Scientist: The target is RNA polymerase sigma-70 factor from Bacteroidales.

Target sequence: MGENRDNIMQWVCEMALSDSQTALKSLYMSYFGRLMRFVSLYVSSPTESEEIVSDTFLALWNSRQQLPGVANFDSYIYTIARHKAISYYRKQNMEKISLDEVSIDLFTSTETTPEEDFISQEGIKRLNMAIESLPAKCKVAFKLIREDKLKYKEAADILDISVKTLEAHLANAVRKLREALAEDTSI

Starting minibinder sequence: MSRLSRLSRRERERRAEVERRAEIPPTALRRSFDGWLGAMLAKQRGEPTSEYREEFRRERERGLRELQ

Here is the predicted structure of the unmutated complex.
């Protein structure tokens, strides 16, 4: 049912029409945590993540009058957050580090099919290691779909790739995870 | 299969705990909103943000401690 989506767009409209800070609070409560998790895929510091998420909301506030016209608010807000995360990283480091090279610590909020098939303690550890060993493009796509529950179109828009390319990344991720877990069965 | 079932439950509990620690709980979000908003608007106006950022961090930490 789309009531949660209806509430979000109602708050977006209230913010746009009335400069409603109560509506802003509701959007903050709905998105801040999700955006923190998403931005942490691009930067490692929680303090930097909080600043990037805050700058994302500031951009929304500053452009609030145009937001009711946005076709997909989730895709829009995540895209802003991604752009700011990349920009922030470049300003802080002055070095080129692509998202593909970013290492993410042991993060394991996924609930993939390979994980469901393998429940031993060592299997769980191997699954977590396999997820973190995925190529960055595959890892980000996998987490956006599985962790953030985004629709394929939304994730593709955020990553600036086609849906077909997104599907290829997801298929590659699943294949690599199954291969990592299958090695244990040979013993 | 009771051992495998027990491990599955432990893994689900561990994931829930990790997710709670990785996400800012609603209580911490609610407590910290006023400081966060103050800092955001002060930044837009070119005004000092330090008092608001300290309030944001302090209230967030209080909210997190209440869950421990």
């Amino acid at each position: 049912m789309g009531e949660n989506r209806d509430n979000i767009m109602q708050w977006v409209c209230e913010m746009a029409l009335s400069d409603s800070q109560t509506a802003l609070k509701s959007l903050y409560m709905s998105y801040f945590g999700r955006l923190m998790r998403f931005v942490s895929l691009y930067v490692s510091s929680p303090t930097e993540s909080e600043e990037i998420v805050s700058d994302t909301f500031l951009a929304l506030w500053n452009s609030r009058q145009q937001l009711p016209g946005v076709a997909n608010f989730d895709s829009y807000i995540y895209t802003i957050a991604r752009h700011k995360a990349i920009s922030y990283y470049r300003k802080q480091n002055m070095e080129k580090i692509s998202l593909d090279e970013v290492s993410i610590d042991l993060f394991t909020s996924t609930e993939t099919t390979p994980e469901e098939d393998f429940i031993s303690q060592e299997g769980i550890k191997r699954l977590n290691m396999a997820i973190e060993s995925l190529p960055a493009k595959c890892k980000v796509a996998f987490k956006l779909i599985r962790e953030d529950k985004l629709k394929y179109k939304e994730a593709a828009d955020i990553l600036d790739i086609s849906v077909k390319t997104l599907e290829a990344h997801l298929a590659n991720a699943v294949r690599k995870l199954r291969e990592a877990l299958a090695e244990d069965t040979s013993i | 299969m009771s051992r495998l079932s027990r491990l599955s439950r432990r893994e689900r509990e561990r994931r829930a705990e990790v997710e709670r620690r990785a996400e800012i709980p609603p209580t911490a979000l609610r407590r910290s909103f006023d400081g966060w908003l103050g800092a955001m608007l002060a930044k837009q106006r070119g005004e000092p943000t330090s008092e608001y950022r300290e309030e944001f961090r302090r209230e967030r930490e209080r909210g997190l401690r209440e869950l421990q």

Colleague: Every structure and effect on binding here is computed, a judgement from a predicted interface rather than a measurement.

Scientist: With the starting design as the reference, should changing binder glutamate 11 to methionine and leucine 29 to tryptophan make binding worse?

Colleague: Yes, it is predicted to be far worse. Leu29, on the binder's second helix, nestles against target Tyr28, Met29 and Phe32, while Glu11, on the first helix, has no lasting contact. The mutant cannot be placed reliably on the target. Tryptophan may be too bulky for leucine's spot, though the substitutions aren't tested separately.

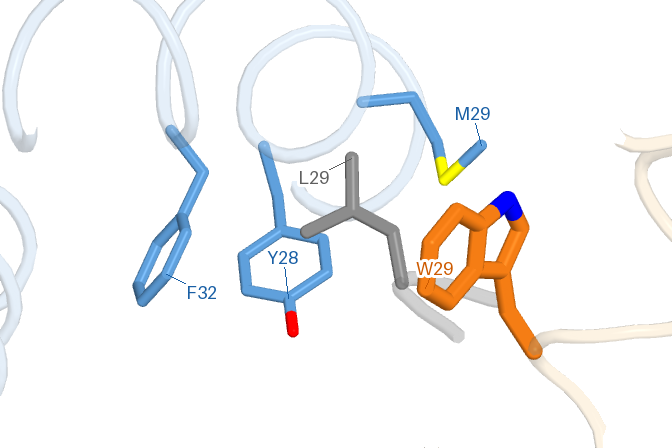
Leucine 29 to tryptophan, overlaid on the reference pose by target Tyr28, Met29 and Phe32, with the old side chain gray, the new orange and target residues blue. Here and below, any dashes link polar atoms that lie close in one sampled model; only those that persist from model to model count as bonds in the text.

Scientist: Would a mutant with arginine 30 to aspartate and leucine 37 to threonine be preferred?

Colleague: No, the reference should bind better. On its second helix, Arg30 rests against target Met29 and Leu37 against target Gln21. The mutant's position is uncertain, but both replacements are shorter and might fail to reach those partners.

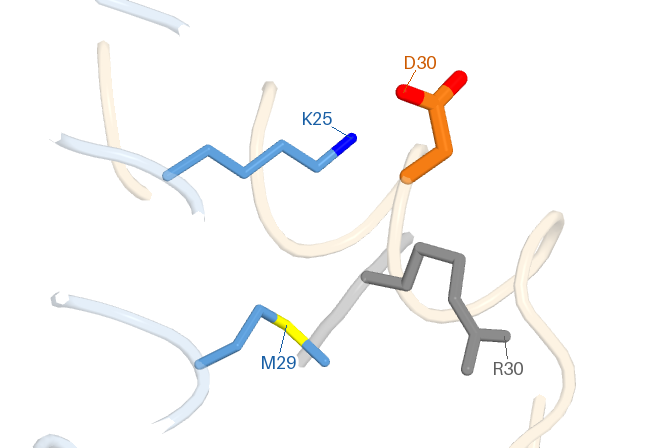
Arginine 30 to aspartate, overlaid on the reference pose beside target Lys25 and Met29.

Scientist: Do phenylalanine 33 to histidine and methionine 40 to glutamine give a stronger binder?

Colleague: No, the prediction is a far weaker one. Both sit on the second helix, where Phe33 meets target Leu24, Lys25 and Tyr28, and Met40 meets target Phe57, Leu58 and Trp61. No dependable arrangement emerges for the mutant. These patches are largely hydrophobic, so more polar side chains probably suit them poorly.

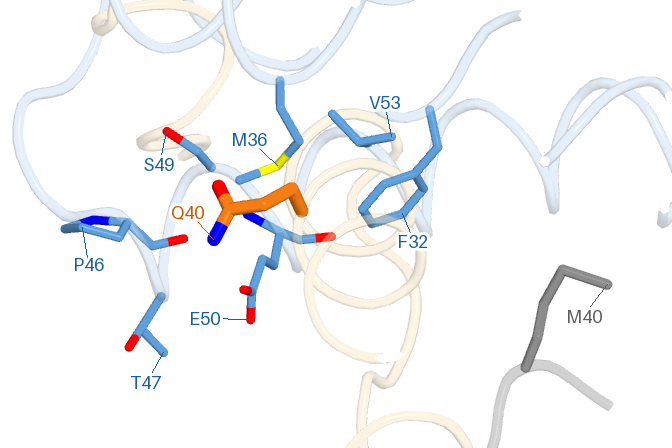
Methionine 40 to glutamine, overlaid on the reference pose, with target Phe32, Met36, Glu50 and Val53 among the residues drawn.

Scientist: Should proline 26 to isoleucine with phenylalanine 33 to glutamate bind worse than the reference?

Colleague: Yes, it should bind far worse. Binder Pro26, early in the second helix, only grazes target Met29, whereas Phe33 lies against target Leu24, Lys25 and Tyr28. The new contacts are unclear, but burying a charge in place of that ring would likely be costly.

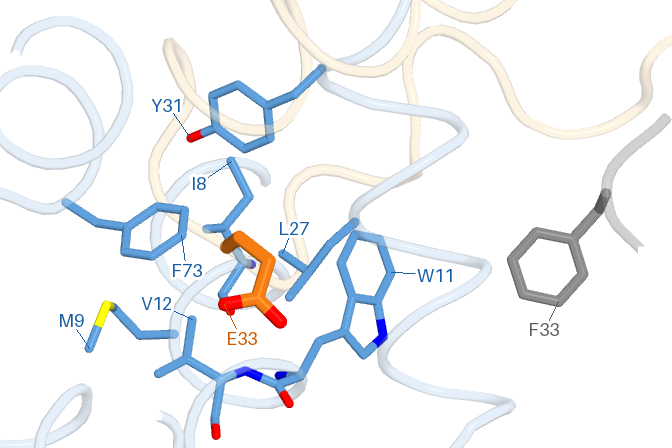
Phenylalanine 33 to glutamate, overlaid on the reference pose, with target residues including Trp11, Leu27 and Tyr31.

Scientist: Would you favor phenylalanine 33 to asparagine with leucine 37 to glycine?

Colleague: No, the reference is expected to bind far better. The mutant, which has no convincing placement, gives up the ring against target Leu24, Lys25 and Tyr28 and the side chain against target Gln21. Glycine may also loosen the helix.

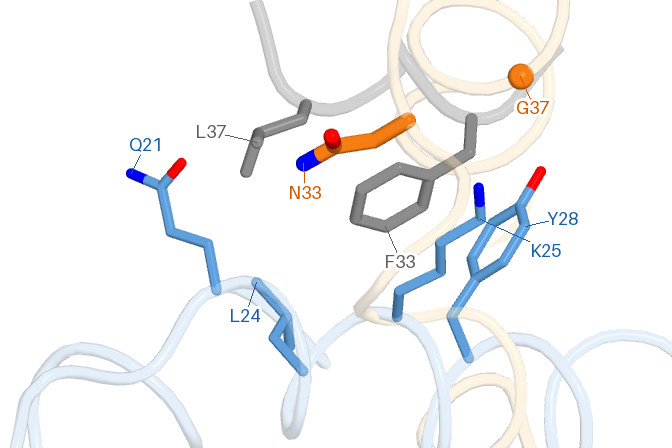
Phenylalanine 33 to asparagine and leucine 37 to glycine, overlaid on the reference pose by target Gln21, Leu24, Lys25 and Tyr28.

Scientist: Is the tryptophan 36 to aspartate mutant a stronger binder?

Colleague: No, it is computed to be far weaker. Binder Trp36, midway along the second helix, presses against target Leu24, Tyr28, Ser54 and Phe57, and hydrogen bonds to that serine. Where the mutant sits is unresolved, but this lone substitution shows that the position matters. A small, charged side chain presumably cannot fill such a hydrophobic site.

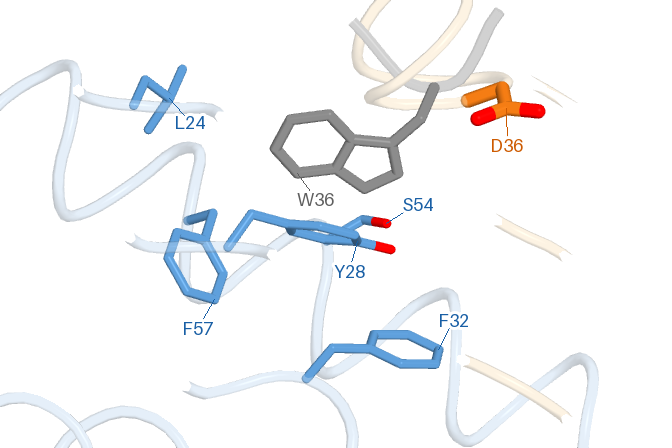
Tryptophan 36 to aspartate among target Leu24, Tyr28, Phe32, Ser54 and Phe57.

Scientist: Should we expect worse binding from leucine 4 to tyrosine with methionine 40 to isoleucine?

Colleague: Yes, the prediction is worse than the reference. Binder Leu4 is in a loop with no regular partner, while Met40 reaches target Phe57, Leu58 and Trp61. Without a trustworthy pose, I can only suggest that branched isoleucine fits there less well than long, flexible methionine.

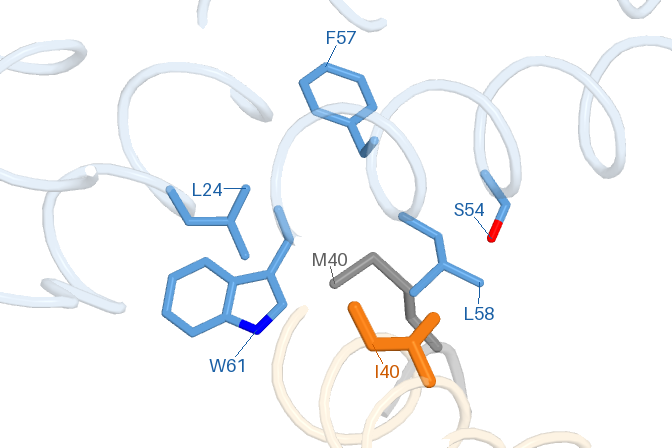
Methionine 40 to isoleucine near target Phe57, Leu58 and Trp61.

Scientist: Would leucine 7 to serine with phenylalanine 33 to glutamine engage the target better?

Colleague: No, the reference should bind far better, so we keep the starting design. Binder Leu7, in a loop, makes no consistent contact. Losing Phe33's fit against target Leu24, Lys25 and Tyr28 is therefore the likelier cause, although the mutant's own contacts can't be established.

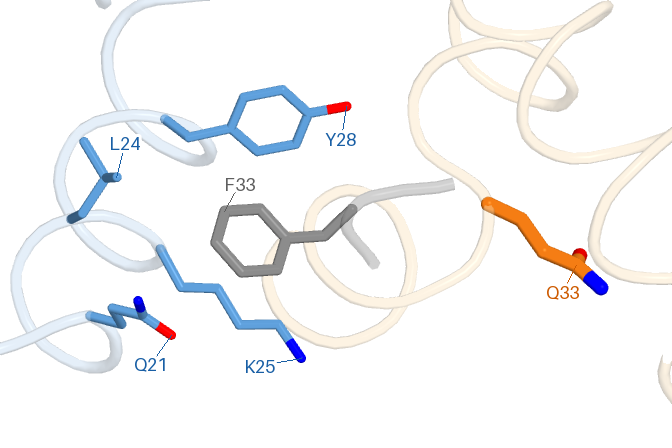
Phenylalanine 33 to glutamine, overlaid on the reference pose by target Gln21, Leu24, Lys25 and Tyr28.

Scientist: Is binding stronger with arginine 14 to glutamate and arginine 30 to tryptophan?

Colleague: Yes, it is predicted to be stronger, and this mutant becomes the reference. Binder Trp30 keeps arginine's contact with target Met29 and adds packing and a backbone hydrogen bond with target Lys25. On the first helix, Arg14 brushes target Ile124, while Glu14 has no stable partner. The binder also shifts, and its Ser32 loses a hydrogen bond to target Tyr28. The broad ring covering the lysine and methionine chains plausibly helps, but either substitution could contribute.

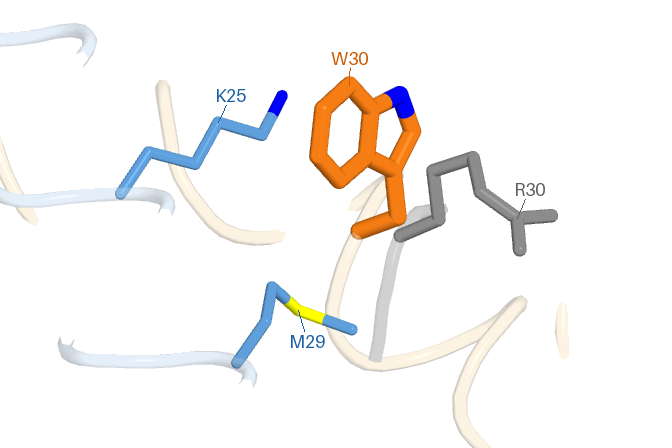
Arginine 30 to tryptophan beside target Lys25 and Met29.

Scientist: Should tryptophan 36 to phenylalanine with arginine 60 to valine bind worse than this reference?

Colleague: No, it should bind better, and both substitutions carry forward. Binder Phe36 retains tryptophan's contacts with target Tyr28, Ser54 and Phe57 and adds target Phe32 and Val53. On the third helix, Val60 gives up arginine's salt bridge to target Glu50 and finds no firm replacement. As the pose moves, binder Ser32 regains its bond to target Tyr28, binder Met40 meets target Phe57, and binder Phe56 meets target Phe32. The smaller ring may let the helices settle more snugly, though its effect isn't isolated.

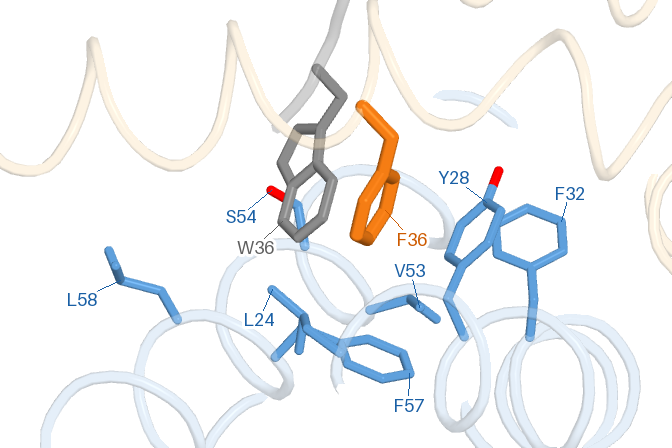
Tryptophan 36 to phenylalanine among target Tyr28, Phe32, Val53, Ser54 and Phe57.

Scientist: Would the glutamate 19 to alanine mutant be preferred?

Colleague: No, predicted binding is about the same, so the reference stays. Glu19, on the first helix, leans on target Arg37, and alanine loses that contact. Meanwhile, binder Glu14 and Arg15 pick up target Pro46 and Ser44, respectively, which may compensate.

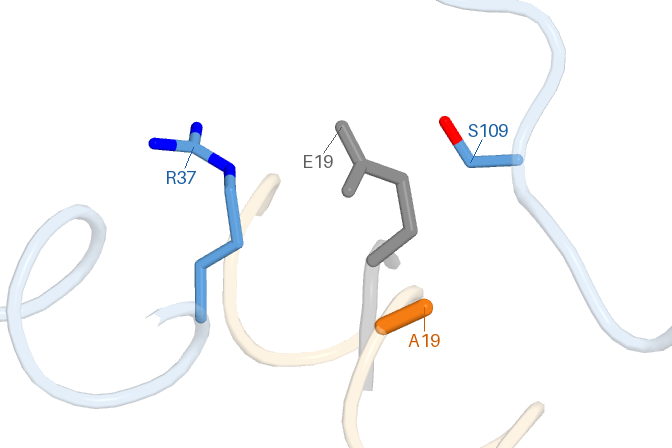
Glutamate 19 to alanine, shown with target Arg37 and Ser109.

Scientist: Do tryptophan 30 to glutamine and serine 32 to tyrosine strengthen binding?

Colleague: No, modelled binding is far weaker. Binder Gln30 still touches target Lys25 and Met29 but lacks the backbone hydrogen bond. Nearby on the second helix, Tyr32 trades serine's bond to target Tyr28 for contact with target Phe32. The binder shifts, its Phe36 losing target Phe32 and its Met40 losing target Phe57, despite new contacts with target Leu24, Pro46 and Glu50. Bulky tyrosine may be levering the helix out of place.

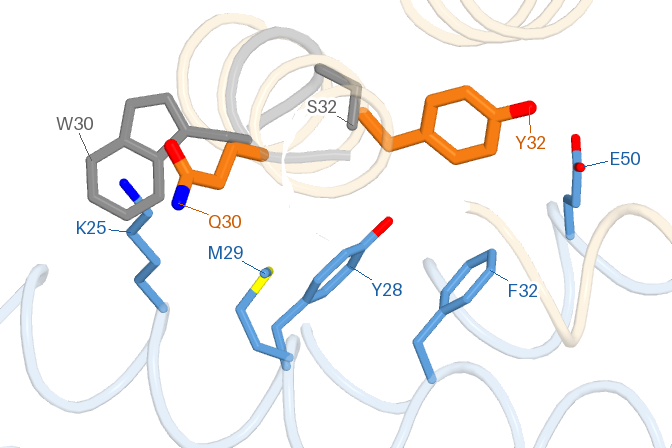
Tryptophan 30 to glutamine and serine 32 to tyrosine near target Lys25, Tyr28, Met29 and Phe32, with the old binder overlaid on the new pose.

Scientist: Should the isoleucine 24 to leucine mutant bind worse?

Colleague: No, it should bind better, and it becomes the reference. In the loop between the binder's first two helices, Ile24 has no persistent contact, and Leu24 only skims target Phe32. So faint a contact doesn't really explain the gain.

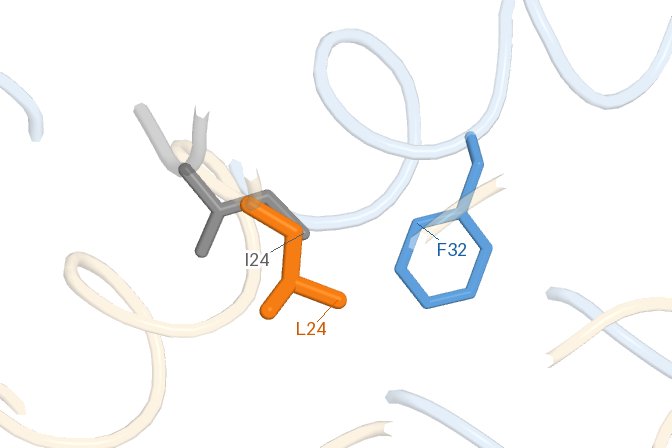
Isoleucine 24 to leucine near target Phe32.

Scientist: Would tryptophan 30 to phenylalanine be the better choice?

Colleague: No, the two are expected to bind about equally, so Trp30 stays. Phenylalanine preserves the packing against target Lys25 and Met29 and the backbone hydrogen bond to that lysine. The smaller aromatic side chain appears sufficient.

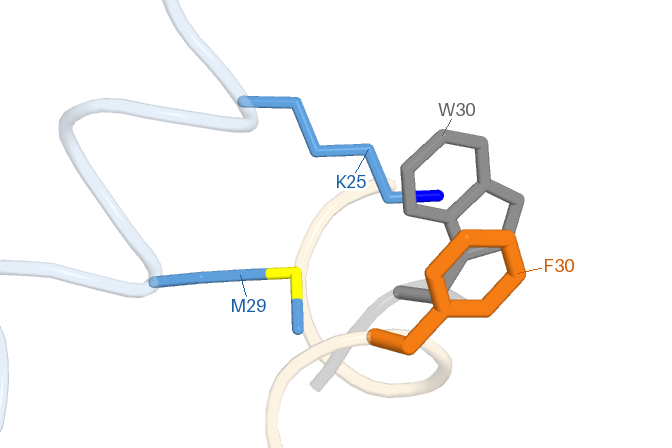
Tryptophan 30 to phenylalanine beside target Lys25 and Met29.

Scientist: Is the binder stronger with phenylalanine 36 to histidine and methionine 40 to leucine?

Colleague: No, it is predicted to be far weaker. Binder His36 hydrogen bonds to target Tyr28 and still meets Ser54, but loses target Phe32, Val53 and Phe57. Binder Leu40 keeps target Leu58 while losing Phe57 and Trp61. Binder Gln44 also parts from target Leu58. A new salt bridge between binder Asp34 and target Lys25 apparently cannot repay so much lost hydrophobic contact.

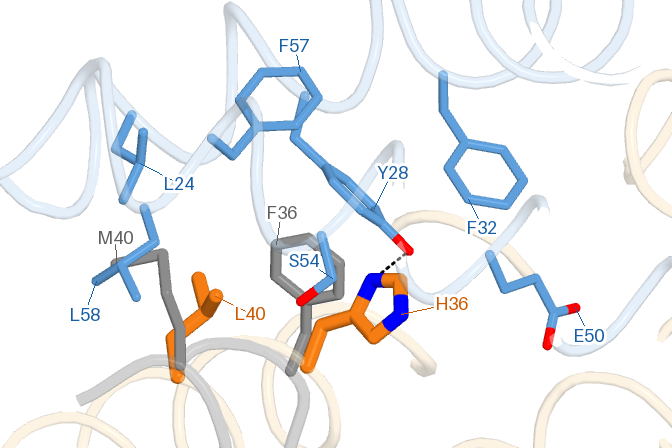
Phenylalanine 36 to histidine and methionine 40 to leucine near target Tyr28, Phe32, Ser54, Phe57 and Leu58.

Scientist: Should phenylalanine 33 to aspartate with leucine 37 to phenylalanine bind worse than the reference?

Colleague: Yes, far worse by the prediction. In the reference, Phe33 covers target Leu24, Lys25 and Tyr28, and Leu37 meets target Gln21. The mutant has no well-defined placement. Aspartate probably suits that patch badly, and a ring one helical turn along doesn't rescue it.

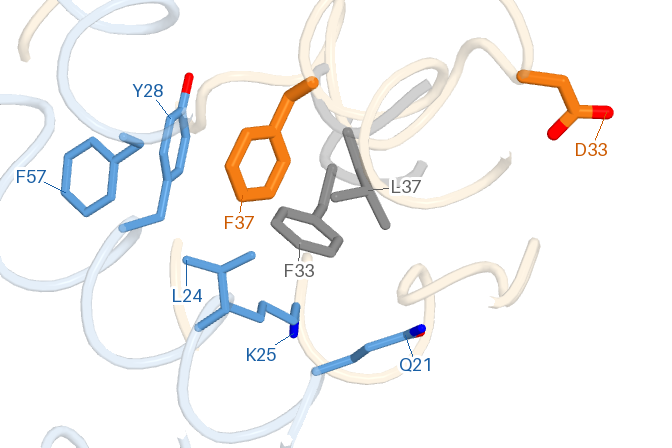
Phenylalanine 33 to aspartate and leucine 37 to phenylalanine near target Gln21, Leu24, Lys25 and Tyr28.

Scientist: Would arginine 15 to threonine with phenylalanine 33 to leucine be preferred?

Colleague: No, the reference should bind better. Either residue at binder position 15 just brushes target Ser44. Leu33 keeps target Lys25 and Tyr28 but exchanges Leu24 for Met29. Binder Val18 and Leu37 gain contacts, yet binder Trp30 loses its packing and hydrogen bond with target Lys25, and binder Glu19 loses target Arg37. This suggests that shape matters at position 33 as well as hydrophobicity.

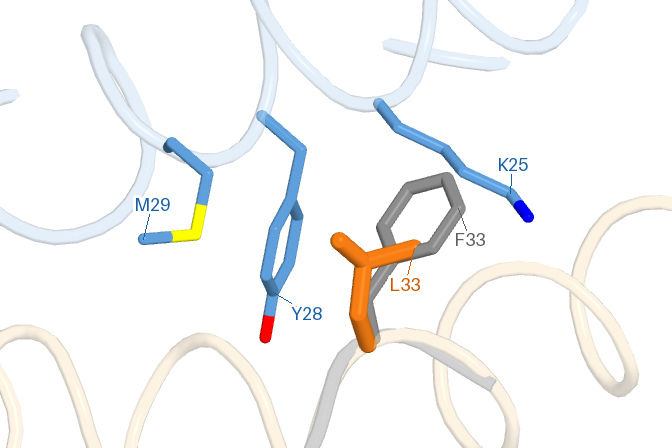
Phenylalanine 33 to leucine by target Lys25, Tyr28 and Met29, with the old binder overlaid on the new pose.

Scientist: Which design comes out best overall?

Colleague: The one combining arginine 14 to glutamate, isoleucine 24 to leucine, arginine 30 to tryptophan, tryptophan 36 to phenylalanine and arginine 60 to valine. It is predicted to bind far better than the start, with a confidently modelled interface.

Its sequence: MSRLSRLSRREREERAEVERRAELPPTALWRSFDGFLGAMLAKQRGEPTSEYREEFRREVERGLRELQ

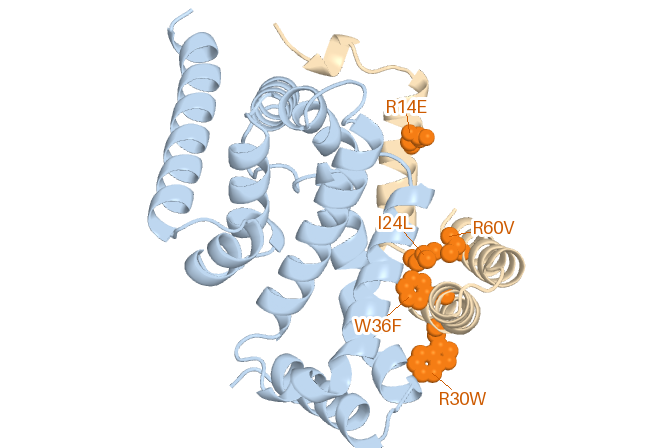
The whole final complex, with the target pale blue, the binder pale orange and side chains that differ from the start as orange spheres.

Scientist: What does this target want from a binder?

Colleague: The predictions favor a closely fitting hydrophobic face on the binder's second helix. That means Leu29 against target Tyr28, Met29 and Phe32, tryptophan or phenylalanine at position 30 over target Lys25 and Met29, and Phe33 against target Leu24, Lys25 and Tyr28. Further along, they favor Phe36 among target Tyr28, Phe32, Val53 and Phe57, and flexible Met40 reaching target Phe57, Leu58 and Trp61. In the preceding loop, leucine is preferred to isoleucine at position 24.

Polar contacts border that face. Binder Ser32 and Gln44 hydrogen bond to target Tyr28 and Asn62, and salt bridges reach target Arg37, Glu50, Glu51 and Asp55. Their individual worth is less clear, since binder Glu19 and Arg60 both appear dispensable.

The predictions disfavor polar or charged residues at binder positions 33 and 36. They also caution against extra bulk at 29 or 32, and against assuming that any hydrophobic residue can replace Phe33 or Met40, although most of this evidence comes from paired substitutions.